Reading a nanobody interface on a bacterial dTTP/UTP pyrophosphatase

The surface that this nanobody covers on its target, a bacterial dTTP/UTP pyrophosphatase, is largely helical. It displays a phenylalanine and two tryptophans among charged and polar side chains, with strand and loop residues around its edges. Every structure and every effect on binding described here comes from computation, and none has been measured.

The target sequence is: MRPRLILASASPRRVALLRQLGLRFLIKPAQVAELTSSHLTPRELARFNAWRKAWAVAQAYPDALVLGADTVVCLGRKLFGKPSSLAQARRMLAQLQGRTHEVITGVCLVHLRERRHKTFAVSTRVTFRRLGPMQIRAYLQRVNPLDKAGAYAIQENGHEIIARIAGSFSNVVGLPLERLRQELAAWGIALPPKPRRSKATLTLPSSTTDRLAAPTREAGRRQKTLAKRFSRTSS

The starting nanobody sequence is: QWQLVESGGGLVQAGGSLRLSCTASGFSTSPYIMGWYRQTAGNEREWVAFINYLGGGPYADSVKGRFTISRDNAKNTVYLQMNSLKPEDTAVYYCAAFSEARLKFSWGQGTPVTVSS

Co-folded model of the target and the binder:
Amino acid sequence: MRPRLILASASPRRVALLRQLGLRFLIKPAQVAELTSSHLTPRELARFNAWRKAWAVAQAYPDALVLGADTVVCLGRKLFGKPSSLAQARRMLAQLQGRTHEVITGVCLVHLRERRHKTFAVSTRVTFRRLGPMQIRAYLQRVNPLDKAGAYAIQENGHEIIARIAGSFSNVVGLPLERLRQELAAWGIALPPKPRRSKATLTLPSSTTDRLAAPTREAGRRQKTLAKRFSRTSS
Amino acid sequence: QWQLVESGGGLVQAGGSLRLSCTASGFSTSPYIMGWYRQTAGNEREWVAFINYLGGGPYADSVKGRFTISRDNAKNTVYLQMNSLKPEDTAVYYCAAFSEARLKFSWGQGTPVTVSS
């Protein structure tokens, strides 16, 4: 008998991503403060926070398989958290424009009763277009930066600011689905067959939004199409 | 007041084993995330392993499968069992306690480990 899966995250993006795997799961947000200190490298920090979130929830659900995650945006060792203001968002984007930064997601899987756990991290390199102040302001009129590390979301008007990616698109959104499928299979979680890639032309919604990064299977198809376009560019 | 004291370091031949201990005084380790870090000459401190009060934790890739972190709450002590030691494991090893409330690490003084080829 395989355990029930619990997502230890309130992130709508992670909920949508995990649904794309065709899995049933419960949502039980972790009640831990995220560490943002520079004592750890970005990779270590992502793993450490993911681990803290997973174990905090696993304590209450010892017979479940608990998934915790944490995503950091970094340029070298410099971390880009969630901006506290629009002015800070503009400064973050000004620092990222024209450069390649990393998005690193730490993931922890824990089954407390079985004393079994695994923690890993996945990195995606993201290259921004060159952007001047007017382009940055235009982007921020369309996208709320305040709940987003690095002041951006690739699934929300990503073509305006991102030139290419190298690595997992879903990792930039919030979960590295490619690696996660492998790890969940190793835990005996039956996964539905990977969906066939959609041939639909990417149609980016207008600024009125219901289509941008919605956490539904429709949003997943749009995200896959964006990833294909960005991956083609980066090759 | 709060102290973390490491012991068990020393000189060992490659392929050998050591067991490090970290005993806390002035506080109970029981509610804390405990860990081990190491620092080689000329480099930044790198994490080795963490353990929570429930006994699980992540390991650095470079030590996974060779090192095991454990704790004995009755003795207020955290251990690092180091097997299959390599010369690149030569470092000063630090015990750490992480406070969830303050979001900060506290460190011990370190215990040197030298692995000879």

Residues are numbered sequentially along each chain, without an antibody numbering scheme. Each round edits the parent sequence, meaning the best design so far, and is compared with it.

Round 1 makes the edit Phe98Leu in CDR3, and the variant is predicted to bind about as tightly as the parent sequence. The binder's phenylalanine rests against target Leu35, Phe48 and Arg52, whereas leucine reaches only Phe48. Some framework contacts also disappear, including the salt bridge from binder Glu44 to target Arg77. A smaller hydrophobic side chain seems adequate here, but it brings no advantage and is not kept.

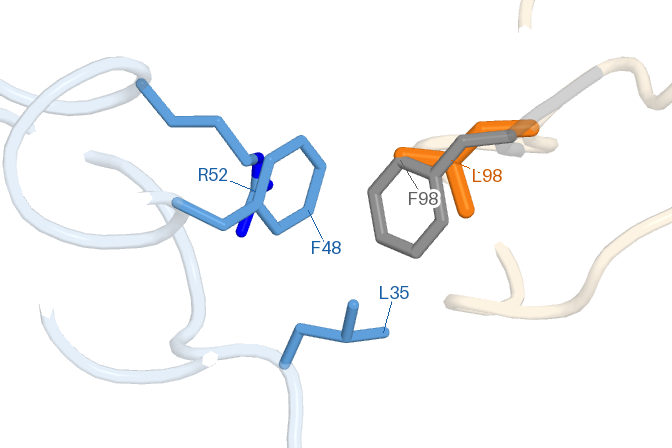
Phe98Leu beside target Leu35, Phe48 and Arg52, with the old side chain in gray, the new one in orange and target residues in blue. Dashes in these pictures mark polar contacts in a single prediction; the text goes by what most predictions agree on, which may be fewer bonds.

Round 2 pairs Leu54Val with Gly56Trp in CDR2, and predicted binding is worse than that of the parent sequence. Where glycine only grazes the target, tryptophan spreads over its Trp51, Trp55, Val110, Leu112, Arg115 and His117. The shorter valine keeps target Trp55 but gives up Gln59 and Leu112. Either edit could be responsible, and both are discarded. Covering more surface does not guarantee a better design.

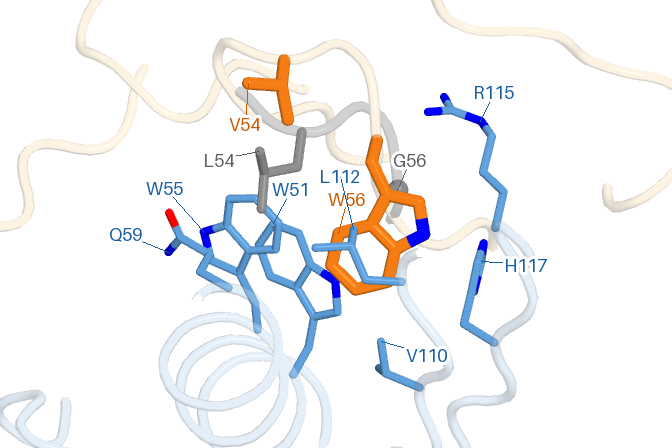
Leu54Val and Gly56Trp among target Trp51, Trp55, Gln59, Leu112, Arg115 and His117.

In round 3, Ile51Phe and Gly55Asn in CDR2 result in a large loss of predicted affinity. Neither original residue has much contact with the target. The new asparagine hydrogen bonds to the backbone of target Arg115, while the phenylalanine finds no lasting partner. Their neighbours rearrange: binder Asn52 gains a hydrogen bond to target His117, but binder Phe50 leaves target Trp51 and binder Tyr53 leaves target Gln59. The pair may distort the loop, and it is dropped.

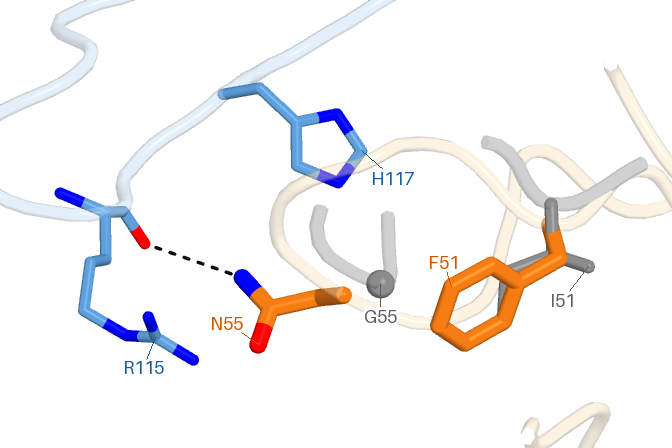
Ile51Phe and Gly55Asn near target Arg115 and His117, with the old binder laid onto the new pose.

Round 4 introduces Ile33Pro in CDR1 and Gly56Arg in CDR2, which together are predicted to strongly disfavor complex formation. Binder Ile33 lies against target Phe48, Trp51 and Arg52, and proline retains only Trp51. The arginine makes a backbone hydrogen bond with target His117, but the nanobody shifts, and its Tyr53 loses the hydrogen bond to target Gln59. Proline may both reduce packing and constrain the backbone, though its effect is not isolated. The parent sequence stays.

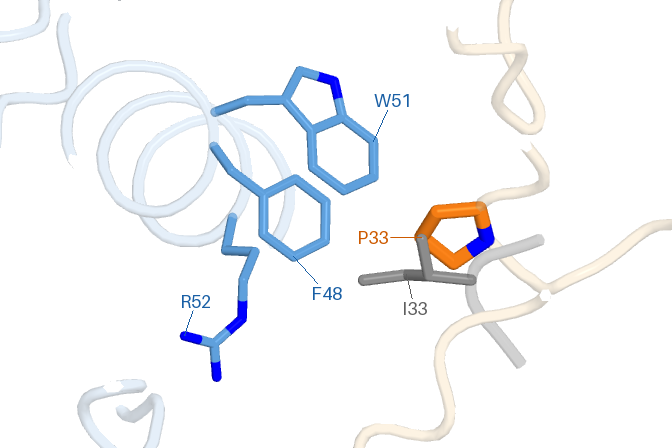
Ile33Pro beside target Phe48, Trp51 and Arg52.

With Glu100Arg and Phe105Ser in CDR3, computed binding in round 5 comes out far weaker. In the parent sequence, binder Glu100 forms a salt bridge with target Arg52, and binder Phe105 touches target Phe48. The variant cannot be placed reliably, so its contacts are unknown. Facing one positive charge with another and removing a hydrophobic ring are both plausible costs. Neither edit is kept.

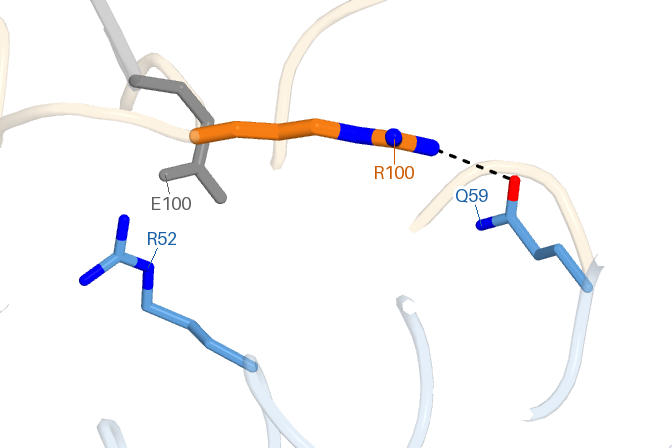
Glu100Arg with target Arg52 and Gln59.

For Phe98Asp in round 6, the predicted change in binding is a large decrease. No dependable arrangement of the complex emerges, and the edit is rejected. Since leucine is tolerated at this CDR3 position, losing the ring is unlikely to be the whole explanation. More probably, a carboxylate is costly to strip of water beside target Leu35 and Phe48, even with Arg52 nearby.

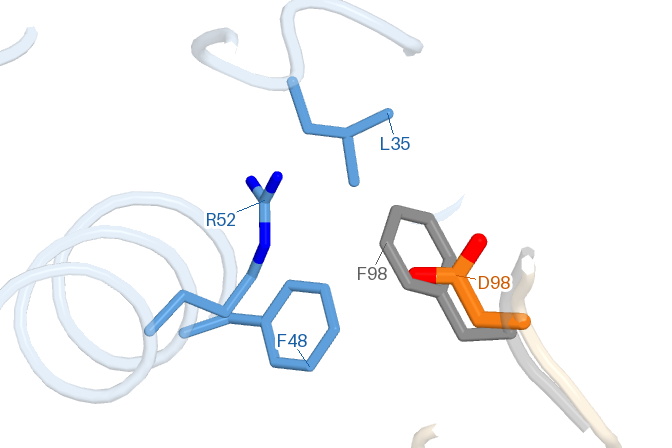
Phe98Asp laid onto the earlier design's pose, with target Leu35, Phe48 and Arg52.

Round 7 combines Tyr59Glu in CDR2 with Glu100Tyr in CDR3, and this variant is expected to bind far less tightly than the parent sequence. Before the edits, binder Tyr59 makes a backbone hydrogen bond with target Arg47, and binder Glu100 pairs with target Arg52. Afterwards the nanobody's position is uncertain, and the pair is set aside. As in round 5, removing the salt bridge is a reasonable suspect, but each time a second edit clouds the inference.

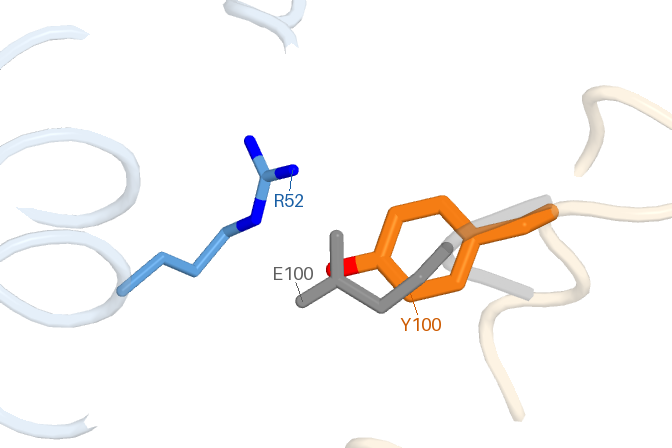
Glu100Tyr laid onto the earlier design's pose, with target Arg52.

Round 8 tests Ile51Tyr alone, and modelled binding is worse than that of the parent sequence. Both side chains merely brush target Trp51, so the effect looks indirect. Binder Tyr53 trades target Gln59 for Trp55, just as in round 3, and binder Trp47 parts from target Arg47. An aromatic ring at binder position 51 may be too bulky to support the shape of CDR2. Isoleucine stays.

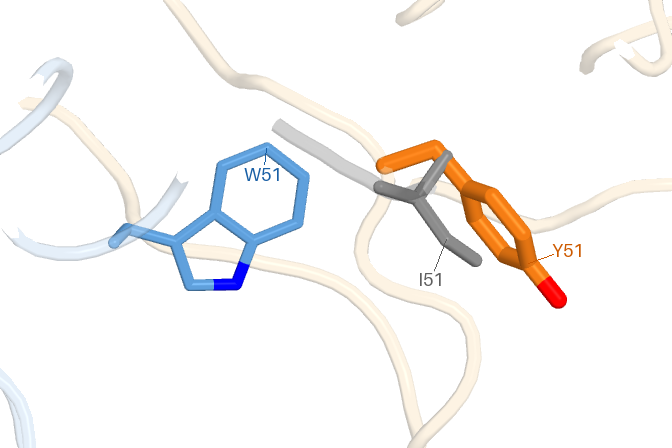
Ile51Tyr near target Trp51.

In round 9, Ile33Leu in CDR1 and Tyr53Val in CDR2 lead to a steep fall in predicted affinity. Leucine holds on to target Phe48 and Trp51 but misses Arg52. Valine hardly reaches target Gln59 and has no hydroxyl to replace the tyrosine's hydrogen bond. Both edits thin the contact with the helical surface, so the cost cannot be assigned to either, and neither is carried forward.

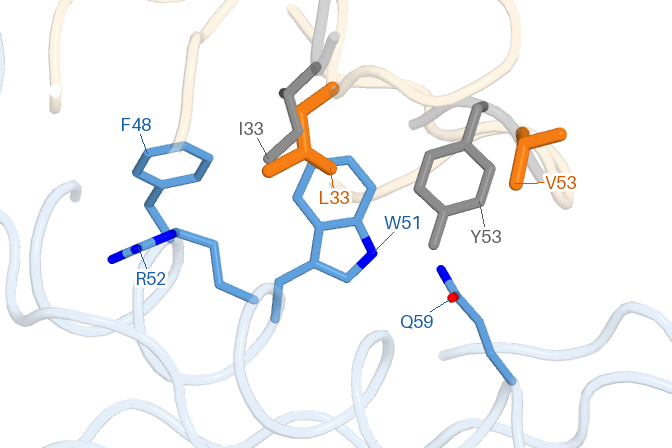
Ile33Leu and Tyr53Val with target Phe48, Trp51, Arg52 and Gln59.

Round 10 brings Gly56Tyr in CDR2, which is predicted to favor complex formation relative to the parent sequence. Having no side chain, glycine only skims the target. Tyrosine lies against target Trp55 and His117 and hydrogen bonds to Arg115, although binder Pro58 loses touch with target Thr119. The ring appears to fill unused space between helix and strand. This edit joins the parent sequence.

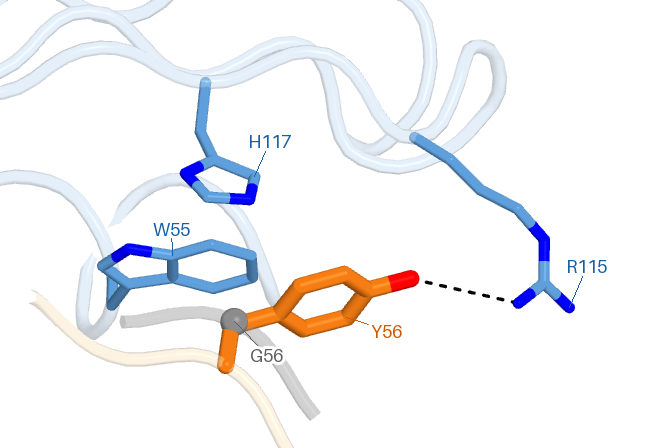
Gly56Tyr with target Trp55, Arg115 and His117.

With Leu103Asn in CDR3, predicted binding in round 11 comes out weaker than for the new parent sequence. Leucine's packing against target Ala33 gives way to a hydrogen bond with the backbone of target Glu34. An amide must give up bonds to water to make such a contact, which may be why the exchange does not repay the lost hydrophobic packing. Leucine is retained.

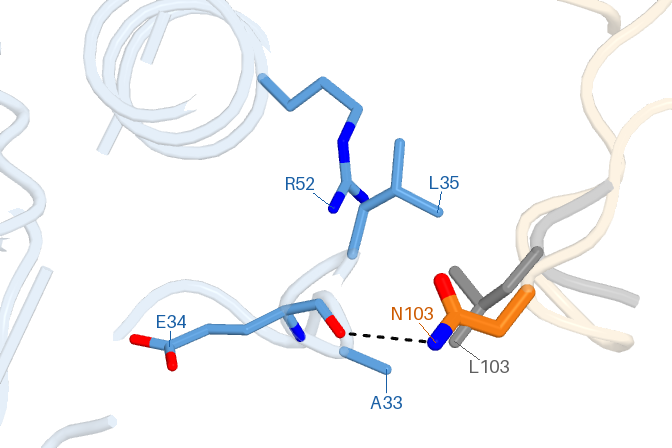
Leu103Asn with target Ala33, Glu34, Leu35 and Arg52.

For Arg102Thr in round 12, the computed change in binding is essentially none. Neither side chain at this CDR3 position engages the target consistently, which probably explains the tolerance. Elsewhere, binder Tyr37 swaps packing against target Leu40 for a hydrogen bond to the backbone of target His39, and binder Phe105 leaves target Phe48. The parent sequence is unchanged.

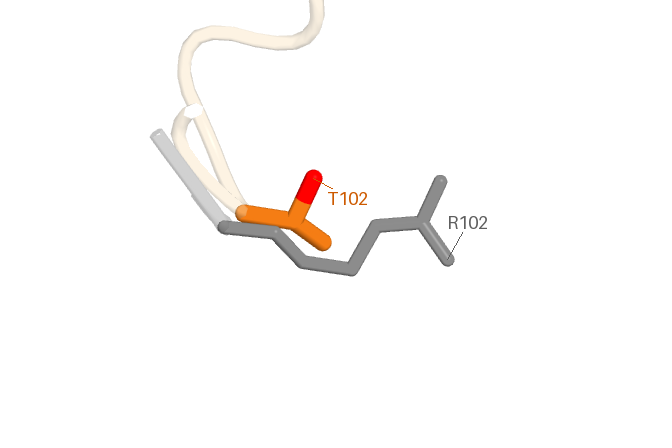
Arg102Thr, with no target residue close enough to be drawn.

Round 13 joins Thr29Ile in CDR1 to Pro58Leu in CDR2, and the variant is predicted to bind far more tightly than the parent sequence. Proline touches only target Trp51, while leucine also reaches Arg47 and Thr119. Binder position 29 has no stable contact before or after. Fuller packing by leucine is the likelier explanation, though an indirect contribution from isoleucine cannot be excluded. Binder Tyr56 loses its hydrogen bond to target Arg115, and binder Tyr37 leaves target Leu40. Both edits enter the parent sequence.

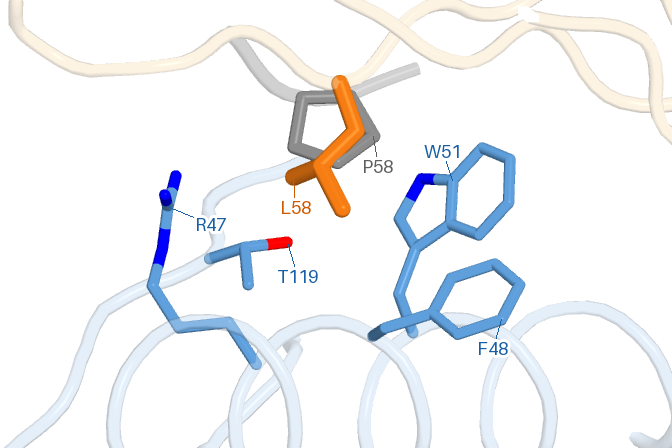
Pro58Leu with target Arg47, Phe48, Trp51 and Thr119.

After Tyr56Phe in round 14, predicted binding is on par with that of the parent sequence. Tyrosine now sits against target Trp55, Leu112 and His117, and phenylalanine keeps those neighbours while adding Arg115. Because the edit removes only a hydroxyl, it suggests that the ring supplies most of the benefit at this position. Tyrosine remains in place.

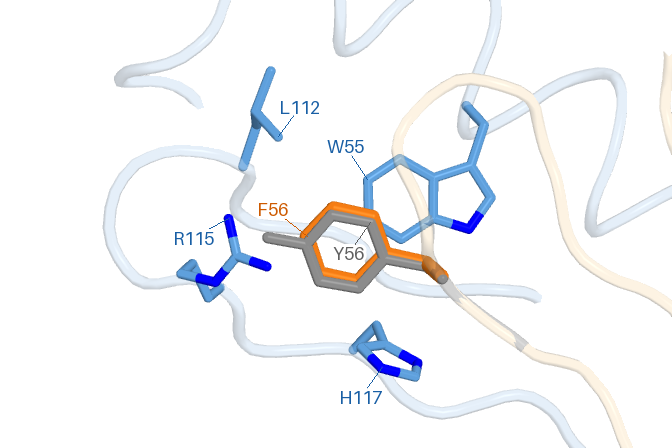
Tyr56Phe with target Trp55, Leu112, Arg115 and His117.

As a result of Phe105Leu in round 15, modelled affinity is neither gained nor lost. In the current parent sequence this CDR3 residue leans on target Ser38, and leucine does the same, although binder Phe50 loses contact with target Leu40. This loop contact apparently does not require an aromatic ring. The edit is not adopted.

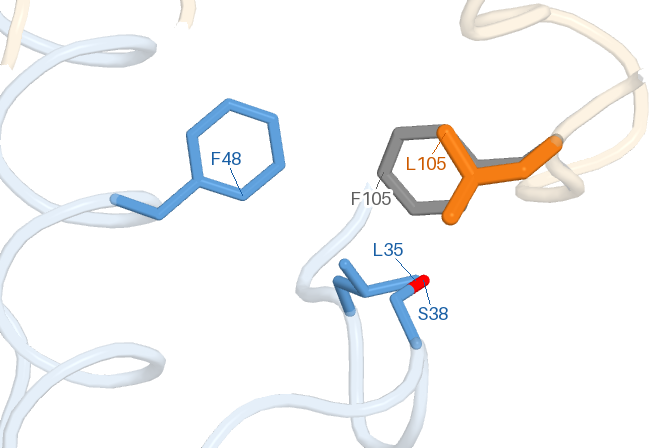
Phe105Leu with target Leu35, Ser38 and Phe48.

Round 16 places Asn52Trp and Tyr56Trp in CDR2, and the pair is predicted to disfavor complex formation. Binder Asn52 touches only target Trp51, whereas its replacement adds Arg52, Trp55, Ala56 and Gln59, hydrogen bonding to the glutamine. At binder position 56, tryptophan exchanges target Leu112 for Arg115. Meanwhile binder Tyr53 and Leu54 lose their packing against target Gln59 and Trp55, respectively. Two large rings may crowd the loop, and both edits are dropped.

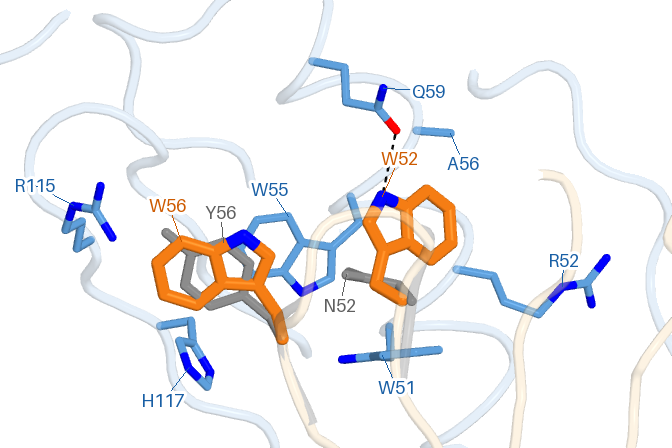
Asn52Trp and Tyr56Trp among target Trp51, Arg52, Trp55, Gln59, Arg115 and His117.

With Tyr53Ser in CDR2, expected binding in round 17 comes out about equal to the parent sequence. Serine gives up both the packing and the hydrogen bond with target Gln59, while binder Phe105 gains a contact with target Leu35. The contacts do not clearly explain this tolerance, but it cautions against blaming earlier losses on the Gln59 contact alone. The parent sequence stands.

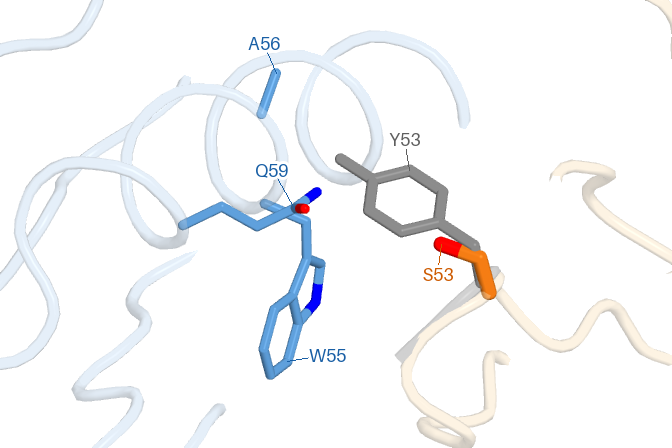
Tyr53Ser with target Trp55, Ala56 and Gln59.

The best design overall carries Thr29Ile, Gly56Tyr and Pro58Leu. It is predicted to bind far better than the start, and its interface is modelled with confidence.

Its sequence is: QWQLVESGGGLVQAGGSLRLSCTASGFSISPYIMGWYRQTAGNEREWVAFINYLGYGLYADSVKGRFTISRDNAKNTVYLQMNSLKPEDTAVYYCAAFSEARLKFSWGQGTPVTVSS

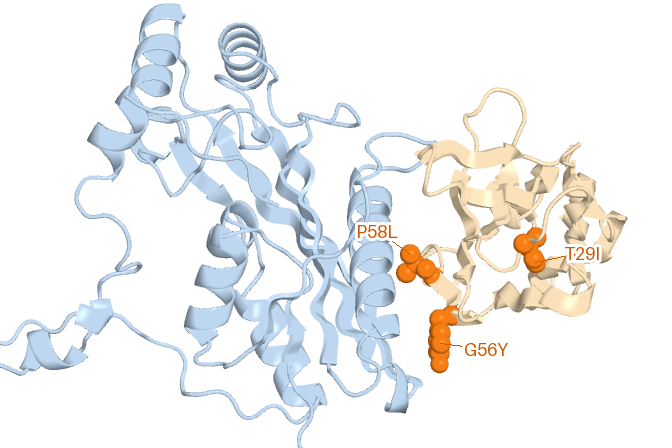
The whole final complex, with the target in pale blue, the binder in pale orange and the side chains that differ from the start as orange spheres.

Against this target, the predictions favor a binder that covers the helical Phe48, Trp51 and Trp55 with hydrophobic side chains, supplied here by binder Ile33, Phe50, Leu54, Tyr56, Leu58 and Phe98. Binder position 56 does well with tyrosine or phenylalanine, and position 58 with leucine, tested only alongside Ile29. Positions 98 and 105 accept phenylalanine or leucine, and position 103 prefers leucine to asparagine. The salt bridge from binder Glu100 to target Arg52 looks worth preserving, whereas binder positions 53 and 102 tolerate small polar residues.

The predictions disfavor aspartate at binder position 98 and aromatic rings at position 51. On the less certain evidence of paired edits, they also discourage replacing binder Ile33 or loading CDR2 with tryptophan. They favor side chains sized to the available space that leave the surrounding hydrophobic packing intact.